The target was coenzyme PQQ synthesis protein D (PqqD) from Eubacteriales, and the sequence used may represent one domain of it. The binder was a nanobody of 125 residues, numbered here sequentially along its chain rather than by an antibody scheme. All structures and changes in binding described below were computed, not measured.

Target sequence: MREAKYKMFYAAGNYWIMSCDSSDEQYMTPIIINETGAVIWKYLSECNSLNETAQRLSDFYGITIEDAKADVSLFTDSLRKYGIKYI

Starting nanobody: DVQLVESGGGLVQPGGSLRLSCAASGRLIAFMDVGWFRQAPGKAREFVVAINTDGRTKDAVSLEGRFTISRDNAKNTVYLQINSLRPEDTAVYYCASVFNFFNVVLTGEEEYDYWGQGTLVTVSS

In silico complex, binder last:
């Protein structure tokens, strides 16, 4: 889980999410996320909790903690459409 | 928890210009995709133009570039500049928004979660 089942990288002007092969039984099609999605992804990977992620997002964008929590939740729900269960 | 209010509609002459505003409250539009749609009498609502959070735009090709979207994040407001107005541009214009985390400019009305009440633009013939 902390060793990336998924990784994000920047290439050709886009932020990409793709599976790593270490414990992944199924290939996923790489997906492209926008800058806000990339910031949330980075904080999710660096932080130990959703609350910590939301706090960093709140500080970075200057938004309320309540709005940041909502954005994190919306982002993780959106990832589930692609089979990505990051937390 | 997002509210959108359009303004700036009215009666205009053909060939004129008009600037519509979409004021947002509840959440910052800097983090939302925003689109403009319109509905002429007796017709389905149609896509006009949209802007994503990265500043990418997409417009309906049939409108020949006469419609330009811009955002002012400090005022939490999005604008629609309409140039070279024609009688067929007569419609109710709607602002819509959605939290989108994927790098695609959304053009379908079903993709948008929050909608304004609309503002009427009438182009006299």
């Amino acid at each position: 889980m902390r060793e990336a089942k998924y990784k994000m990288f920047y290439a050709a002007g886009n932020y990409w999410i793709m599976s790593c092969d270490s414990s992944d039984e199924q290939y996923m099609t790489p997906i492209i996320i926008n800058e806000t999605g990339a910031v949330i992804w980075k904080y999710l990977s660096e932080c130990n909790s959703l609350n910590e992620t939301a706090q960093r997002l709140s500080d970075f964008y200057g938004i309320t903690i309540e709005d940041a929590k909502a954005d994190v939740s919306l982002f993780t729900d959106s990832l589930r459409k692609y089979g990505i269960k990051y937390i | 928890d997002v509210q959108l209010v359009e303004s700036g509609g009215g009666l205009v002459q053909p060939g004129g210009s008009l600037r519509l505003s979409c004021a947002a409250s509840g959440r910052l539009i800097a983090f939302m995709d925003v689109g403009w749609f319109r509905q002429a009498p007796g017709k389905a609502r149609e896509f006009v133009v949209a802007i994503n959070t990265d500043g990418r735009t997409k417009d309906a090709v049939s409108l020949e570039g006469r419609f330009t979207i811009s955002r002012d994040n400090a005022k939490n407001t999005v604008y629609l500049q309409i140039n070279s107005l024609r009688p067929e541009d007569t419609a109710v214009y709607y602002c819509a928004s959605v939290f989108n985390f994927f790098n695609v400019v959304l053009t379908g009305e079903e993709e948008y979660d929050y909608w304004g009440q609309g503002t009427l633009v009438t182009v006299s013939s």

The site on the target combined a strand (Ile31 to Ile33), the following loop residue Asn34, and a largely nonpolar helical surface that included Thr36, Gly37, Ile40, Leu74, Phe75, Ser78, Leu79 and Tyr82. Beside these lay Tyr61, Ile63 and the acidic Asp67 and Asp71. The starting nanobody met the strand and the nonpolar surface with CDR3, and reached Tyr61 and the aspartates with CDR1. Each mutant carried one replacement in the nanobody and was compared with the running best, initially the starting design.

## Mutant 1: Phe31Leu

Phe31Leu, in CDR1, gave a predicted gain and became the running best. Leucine rested against the target's Tyr61, as phenylalanine had. An aromatic partner was evidently unnecessary there, although the unchanged contact did not explain why leucine was favored.

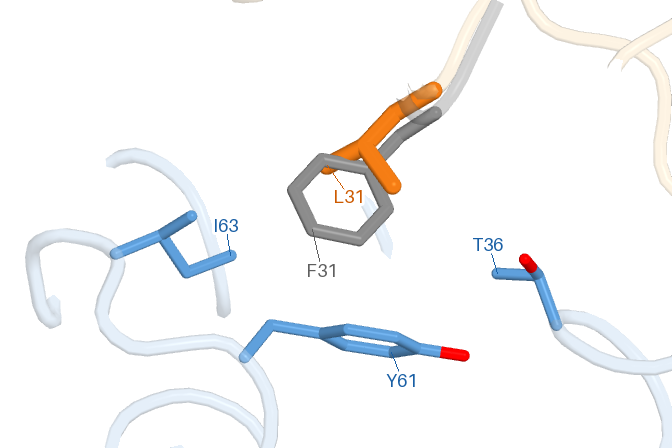
Phe31Leu near the target's Thr36, Tyr61 and Ile63, with the old side chain in gray, the new one in orange and target residues in blue. Only one of the repeated predictions is pictured each time, with dashes for its possible hydrogen bonds; a bond that most other predictions lack is treated as absent in the text.

## Mutant 2: Leu31Ile

With Leu31Ile, the modelled interaction became weaker, and leucine was kept. Where leucine had lain against the target's Tyr61, isoleucine only grazed that residue, Thr36 and Asp71. The isomers differ in where they branch, so branching next to the backbone probably left less bulk within reach of the ring.

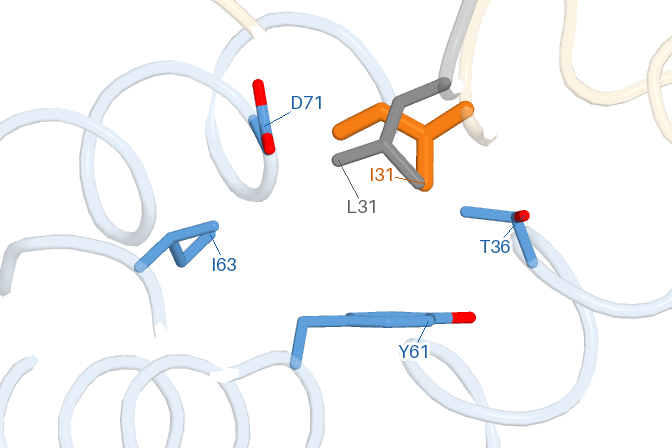
Leu31Ile with the target's Thr36, Tyr61, Ile63 and Asp71.

## Mutant 3: Asn103Leu

Asn103Leu, in CDR3, left predicted binding about the same and was not adopted. Leucine preserved both the packing and the backbone hydrogen bond with the target's Ile32, but could not make the asparagine's hydrogen bond to the target's Asn14. The binder's Arg56 bonded to Asn14 instead, which may have offset the loss.

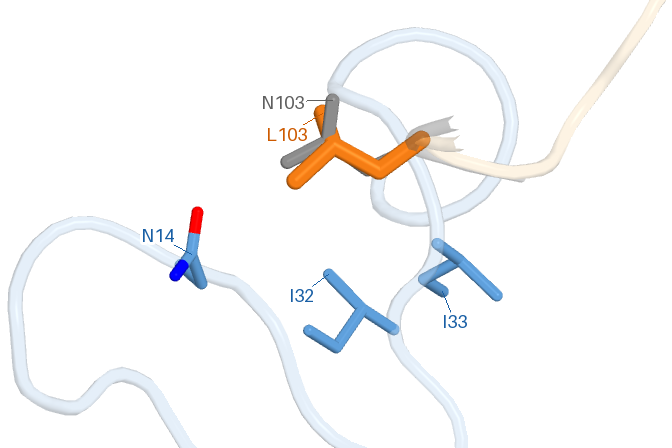
Asn103Leu beside the target's Asn14, Ile32 and Ile33.

## Mutant 4: Phe101Arg

Phe101Arg, in CDR3, produced a large predicted loss and was rejected. The phenylalanine had nestled among the target's Thr36, Gly37, Ile40, Leu74 and Phe75, while its backbone bonded to that of Asn34. The mutant could not be placed reliably on the target, so its contacts were unknown. A charged group would presumably be costly to bury in such a nonpolar pocket.

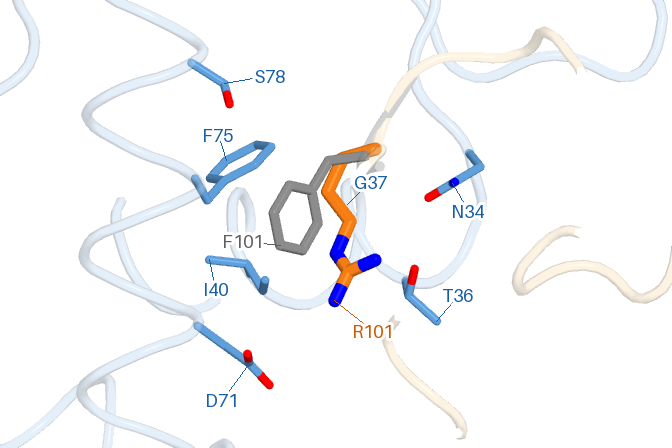
Phe101Arg among the target's Asn34, Thr36, Gly37, Ile40, Asp71, Phe75 and Ser78.

## Mutant 5: Thr53Ile

The CDR2 replacement Thr53Ile made no appreciable difference to the modelled interaction, and threonine stayed. Isoleucine turned a glancing contact with the target's Asn34 into a closer one, and the binder's Phe101 additionally touched the target's Asp71. Both partners were polar, which may be why the added nonpolar contact earned nothing.

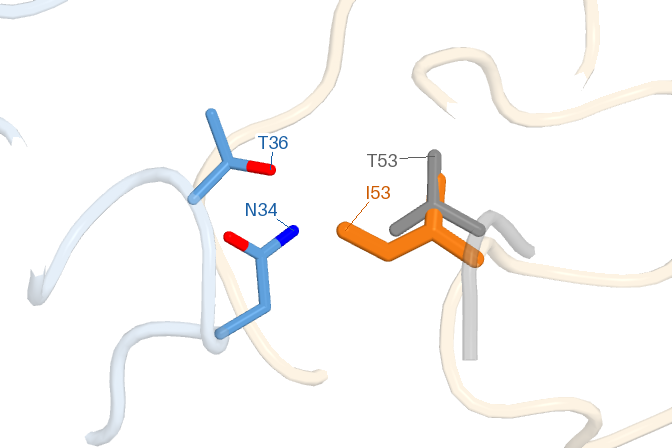
Thr53Ile next to the target's Asn34 and Thr36.

## Mutant 6: Phe99Tyr

The CDR3 mutant Phe99Tyr was a much poorer predicted binder and was discarded. Phenylalanine had leaned on the target's Leu74, whereas with tyrosine the binding geometry was uncertain. The added hydroxyl may have lacked room or a suitable partner, but no dependable structure was available to show this.

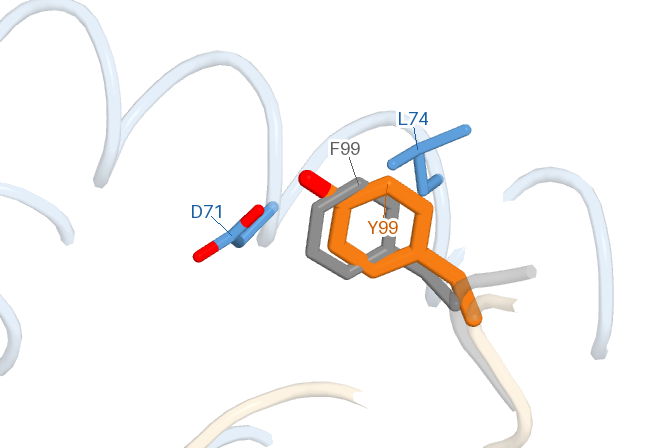
Phe99Tyr with the target's Asp71 and Leu74.

## Mutant 7: Phe101Val

Phe101Val was expected to hurt binding and was not retained. As with arginine at this position, no trustworthy arrangement of the complex emerged, though the predicted loss was smaller. Valine is nonpolar but probably too short to fill the space between the target's Ile40, Leu74 and Phe75. Together, the two replacements suggested that this pocket required both bulk and hydrophobicity.

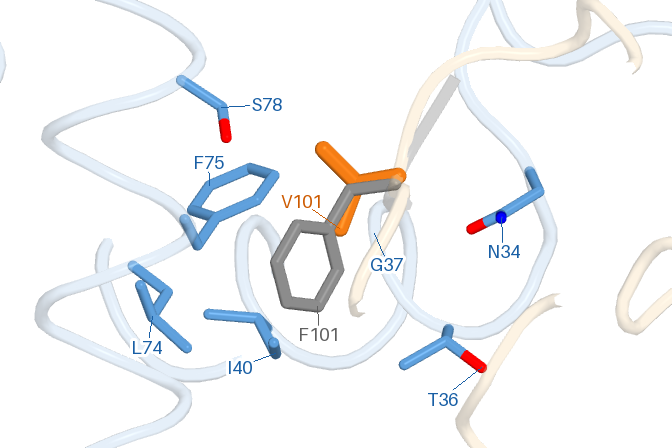
Phe101Val amid the target's Asn34, Thr36, Gly37, Ile40, Leu74, Phe75 and Ser78.

## Mutant 8: Phe102Leu

A predicted loss followed Phe102Leu in CDR3, leaving the running best unchanged. The phenylalanine had spanned the target's Ile31, Ile33, Ser78, Leu79 and Tyr82, but leucine held only Tyr82, apparently being too small to bridge strand and helix. New contacts elsewhere did not make up the difference: the binder's Leu28 met the target's Ile63, and its Thr53 and Asp54 engaged the target's Asn34.

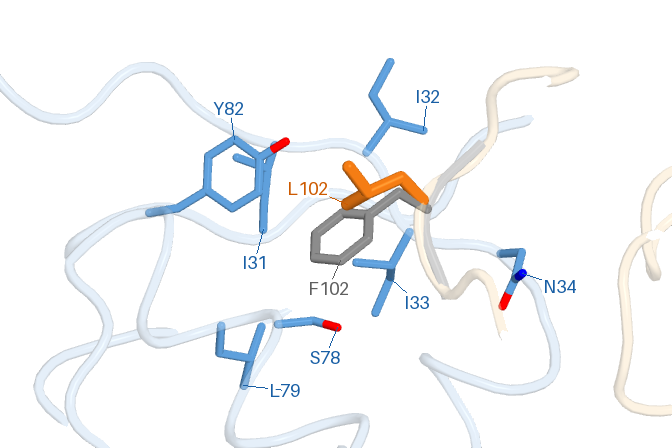
Phe102Leu with the target's Ile31 to Asn34, Ser78, Leu79 and Tyr82.

## Mutant 9: Leu28Trp

Leu28Trp, in CDR1, weakened the modelled interaction and was set aside. Leucine had only brushed the target's Ile63, and tryptophan made no lasting contact with the target at all. So small a change in contacts hardly explained the result; the bulky ring may have disturbed the loop.

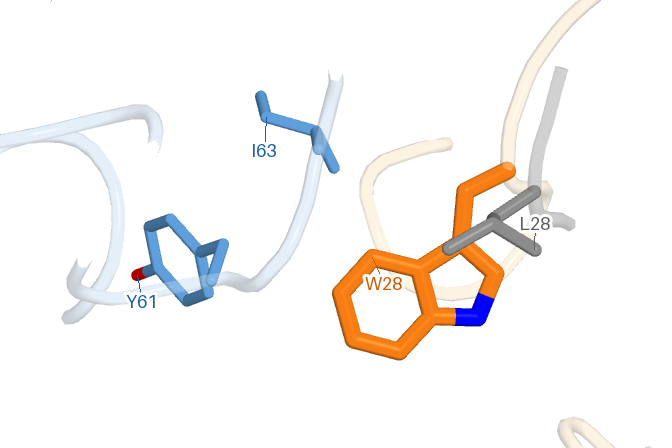
Leu28Trp near the target's Tyr61 and Ile63.

## Mutant 10: Phe102Tyr

Phe102Tyr yielded a better predicted binder, which became the running best. The ring still lay against the target's Ile31, Ile33, Ser78 and Tyr82, and its packing on Leu79 gave way to hydrogen bonds with Ser78 and the Leu79 backbone. The binder's Arg56 also bonded to the target's Asn14. The gain plausibly came from keeping the aromatic bulk while adding a hydroxyl where polar partners were available.

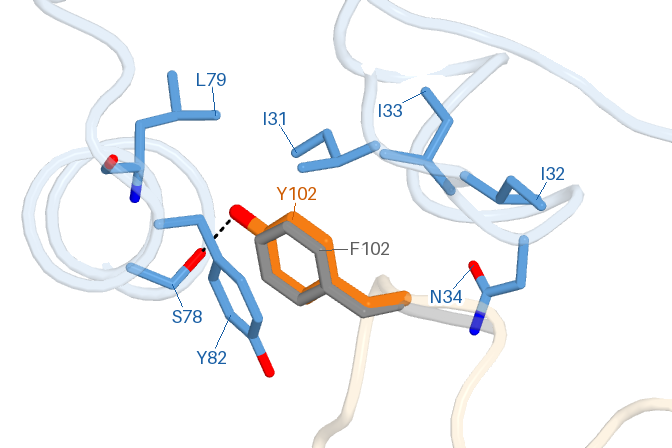
Phe102Tyr with the target's Ile31 to Asn34, Ser78, Leu79 and Tyr82.

## Mutant 11: Leu31Asn

The modelled interaction became far weaker with Leu31Asn, so leucine remained. Asparagine gave up the packing on the target's Tyr61 and found no stable alternative, and the bond from the binder's Arg56 to the target's Asn14 disappeared. Since asparagine resembles leucine in shape, its polarity was the likely problem. The variants at this position pointed to a nonpolar side chain able to reach Tyr61.

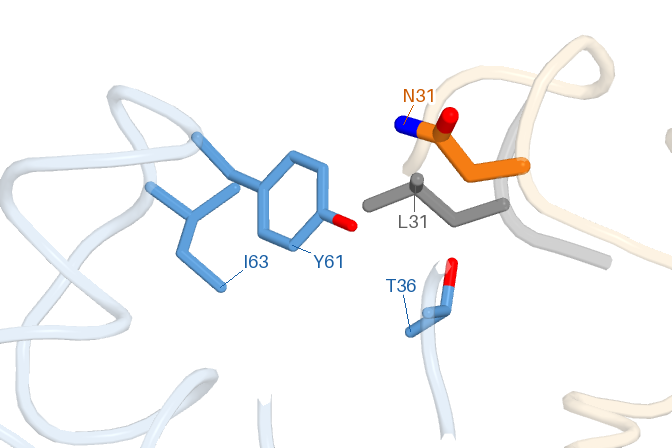
Leu31Asn near the target's Thr36, Tyr61 and Ile63.

## Mutant 12: Val34Met

Val34Met, in CDR1, was predicted to be roughly neutral and was not carried forward. Neither side chain made persistent contact with the target, consistent with a position outside the interface. The bond between the binder's Arg56 and the target's Asn14 was again absent, suggesting that it contributed little.

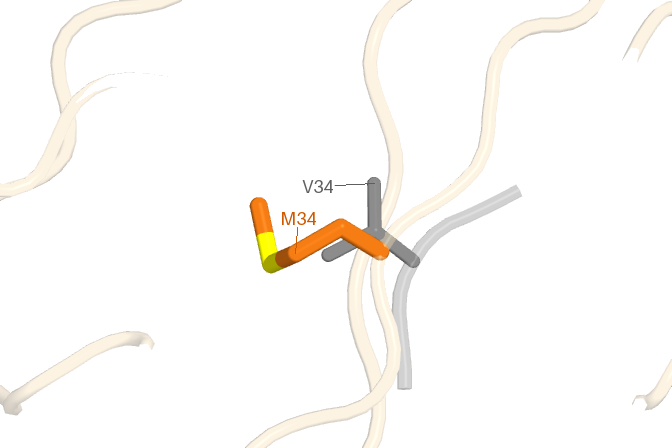
Val34Met, with no target residue close enough to be drawn.

## Mutant 13: Tyr102Val

Tyr102Val was expected to hurt binding severely, and tyrosine was kept. Valine touched only the target's Tyr82, forfeiting the packing on Ile31, Ile33 and Ser78 and the hydrogen bonds to Ser78 and Leu79. The binder's Asn103 also lost its bond to the target's Asn14. Like leucine before it, valine seemed unable to cover a surface that suited an aromatic ring.

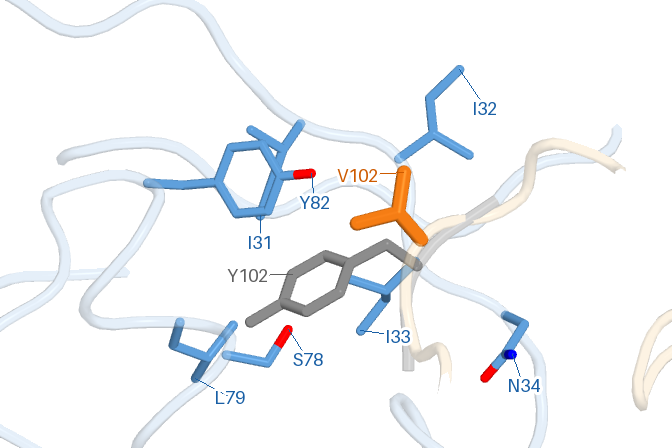
Tyr102Val with the target's Ile31 to Asn34, Ser78, Leu79 and Tyr82.

## Mutant 14: Phe99Leu

Phe99Leu made a poorer predicted binder and was dropped. Leucine maintained the contact with the target's Leu74 and added one with Asp71, but hydrogen bonds were lost from the binder's Arg56 to the target's Asn14 and from its Tyr102 to the target's Leu79 backbone. The local contacts did not account for the loss. Given that tyrosine had also fared badly, the exact shape of phenylalanine may have helped to position CDR3.

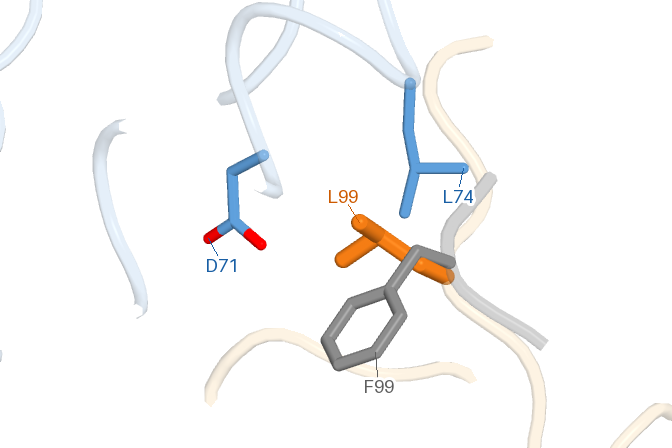
Phe99Leu beside the target's Asp71 and Leu74.

## Mutant 15: Arg27Ser

For Arg27Ser, in CDR1, the predicted loss was large, and arginine stayed. It had lain against the target's Asp67 and formed salt bridges with Asp67 and Asp71. The serine mutant had no well-defined placement on the target. Short and uncharged, serine could not reproduce this pairing, which had probably anchored CDR1 to the acidic patch.

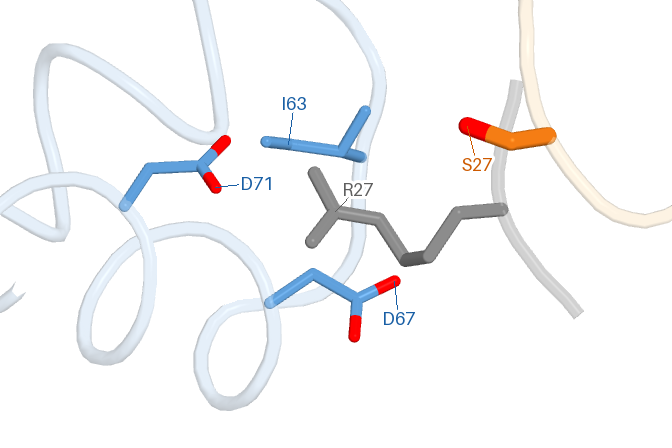
Arg27Ser with the target's Ile63, Asp67 and Asp71.

## Mutant 16: Asn103Pro

Asn103Pro strengthened the modelled interaction and became the running best. Proline lay against the target's Ile32 and Ile33, whereas asparagine had packed only on Ile32. The hydrogen bonds to the target's Asn14 and Ile32 backbone were lost, as were the contacts of the binder's Tyr102 with the target's Ile31 and Leu79 backbone. Because leucine here had been neutral, hydrophobicity alone was an unlikely explanation. Proline may have fitted the strand better or stiffened CDR3 in its bound shape.

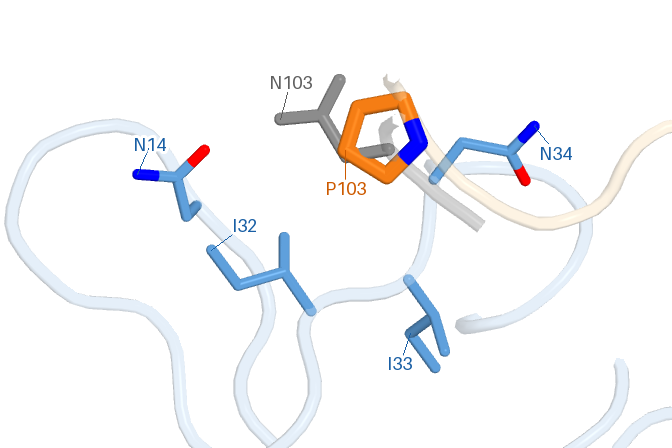
Asn103Pro beside the target's Asn14, Ile32, Ile33 and Asn34.

## The final design and the target's preferences

The best design overall combined Phe31Leu, Phe102Tyr and Asn103Pro. It was a far better predicted binder than the starting nanobody, and its interface was modelled with confidence.

Final nanobody: DVQLVESGGGLVQPGGSLRLSCAASGRLIALMDVGWFRQAPGKAREFVVAINTDGRTKDAVSLEGRFTISRDNAKNTVYLQINSLRPEDTAVYYCASVFNFYPVVLTGEEEYDYWGQGTLVTVSS

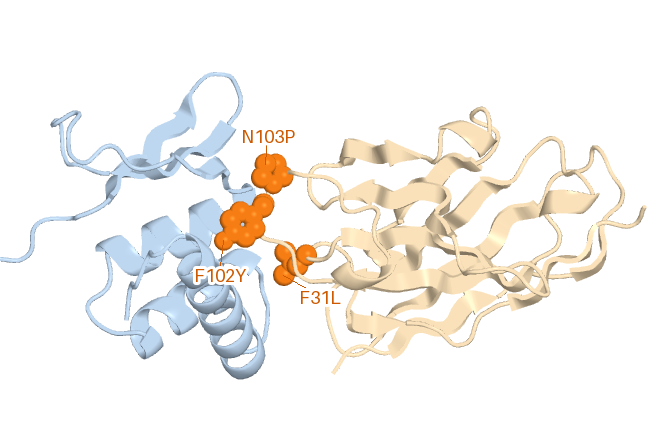
The final complex, with the target in pale blue, the binder in pale orange and the side chains that differ from the start as orange spheres.

The predictions favored an interface built around aromatic residues in CDR3. The binder's Phe101 filled the pocket lined by the target's Ile40, Leu74 and Phe75, and its Phe99 covered Leu74. Position 102 preferred tyrosine, which in the final model lay on the target's Ile33, Ser78 and Tyr82 and hydrogen-bonded to both the side chain and the backbone of Ser78. Proline was preferred at position 103, against the target's strand, while the backbone at positions 100 and 101 bonded to the target's Asn34. In CDR1, the predictions favored arginine at 27 for the target's Asp67 and Asp71, leucine at 31 for its Tyr61, and leucine over tryptophan at 28, beside its Ile63.

They argued against smaller aliphatic side chains at binder positions 99, 101 and 102, a positive charge at 101, a hydroxyl on the ring at 99, a polar or β-branched residue at 31, and removal of the charge at 27. The replacements tried at 34 and 53 offered no predicted benefit. Extra contacts alone did not ensure a predicted gain; what appeared to matter was matching the shape and polarity of each side chain to its own patch of the target.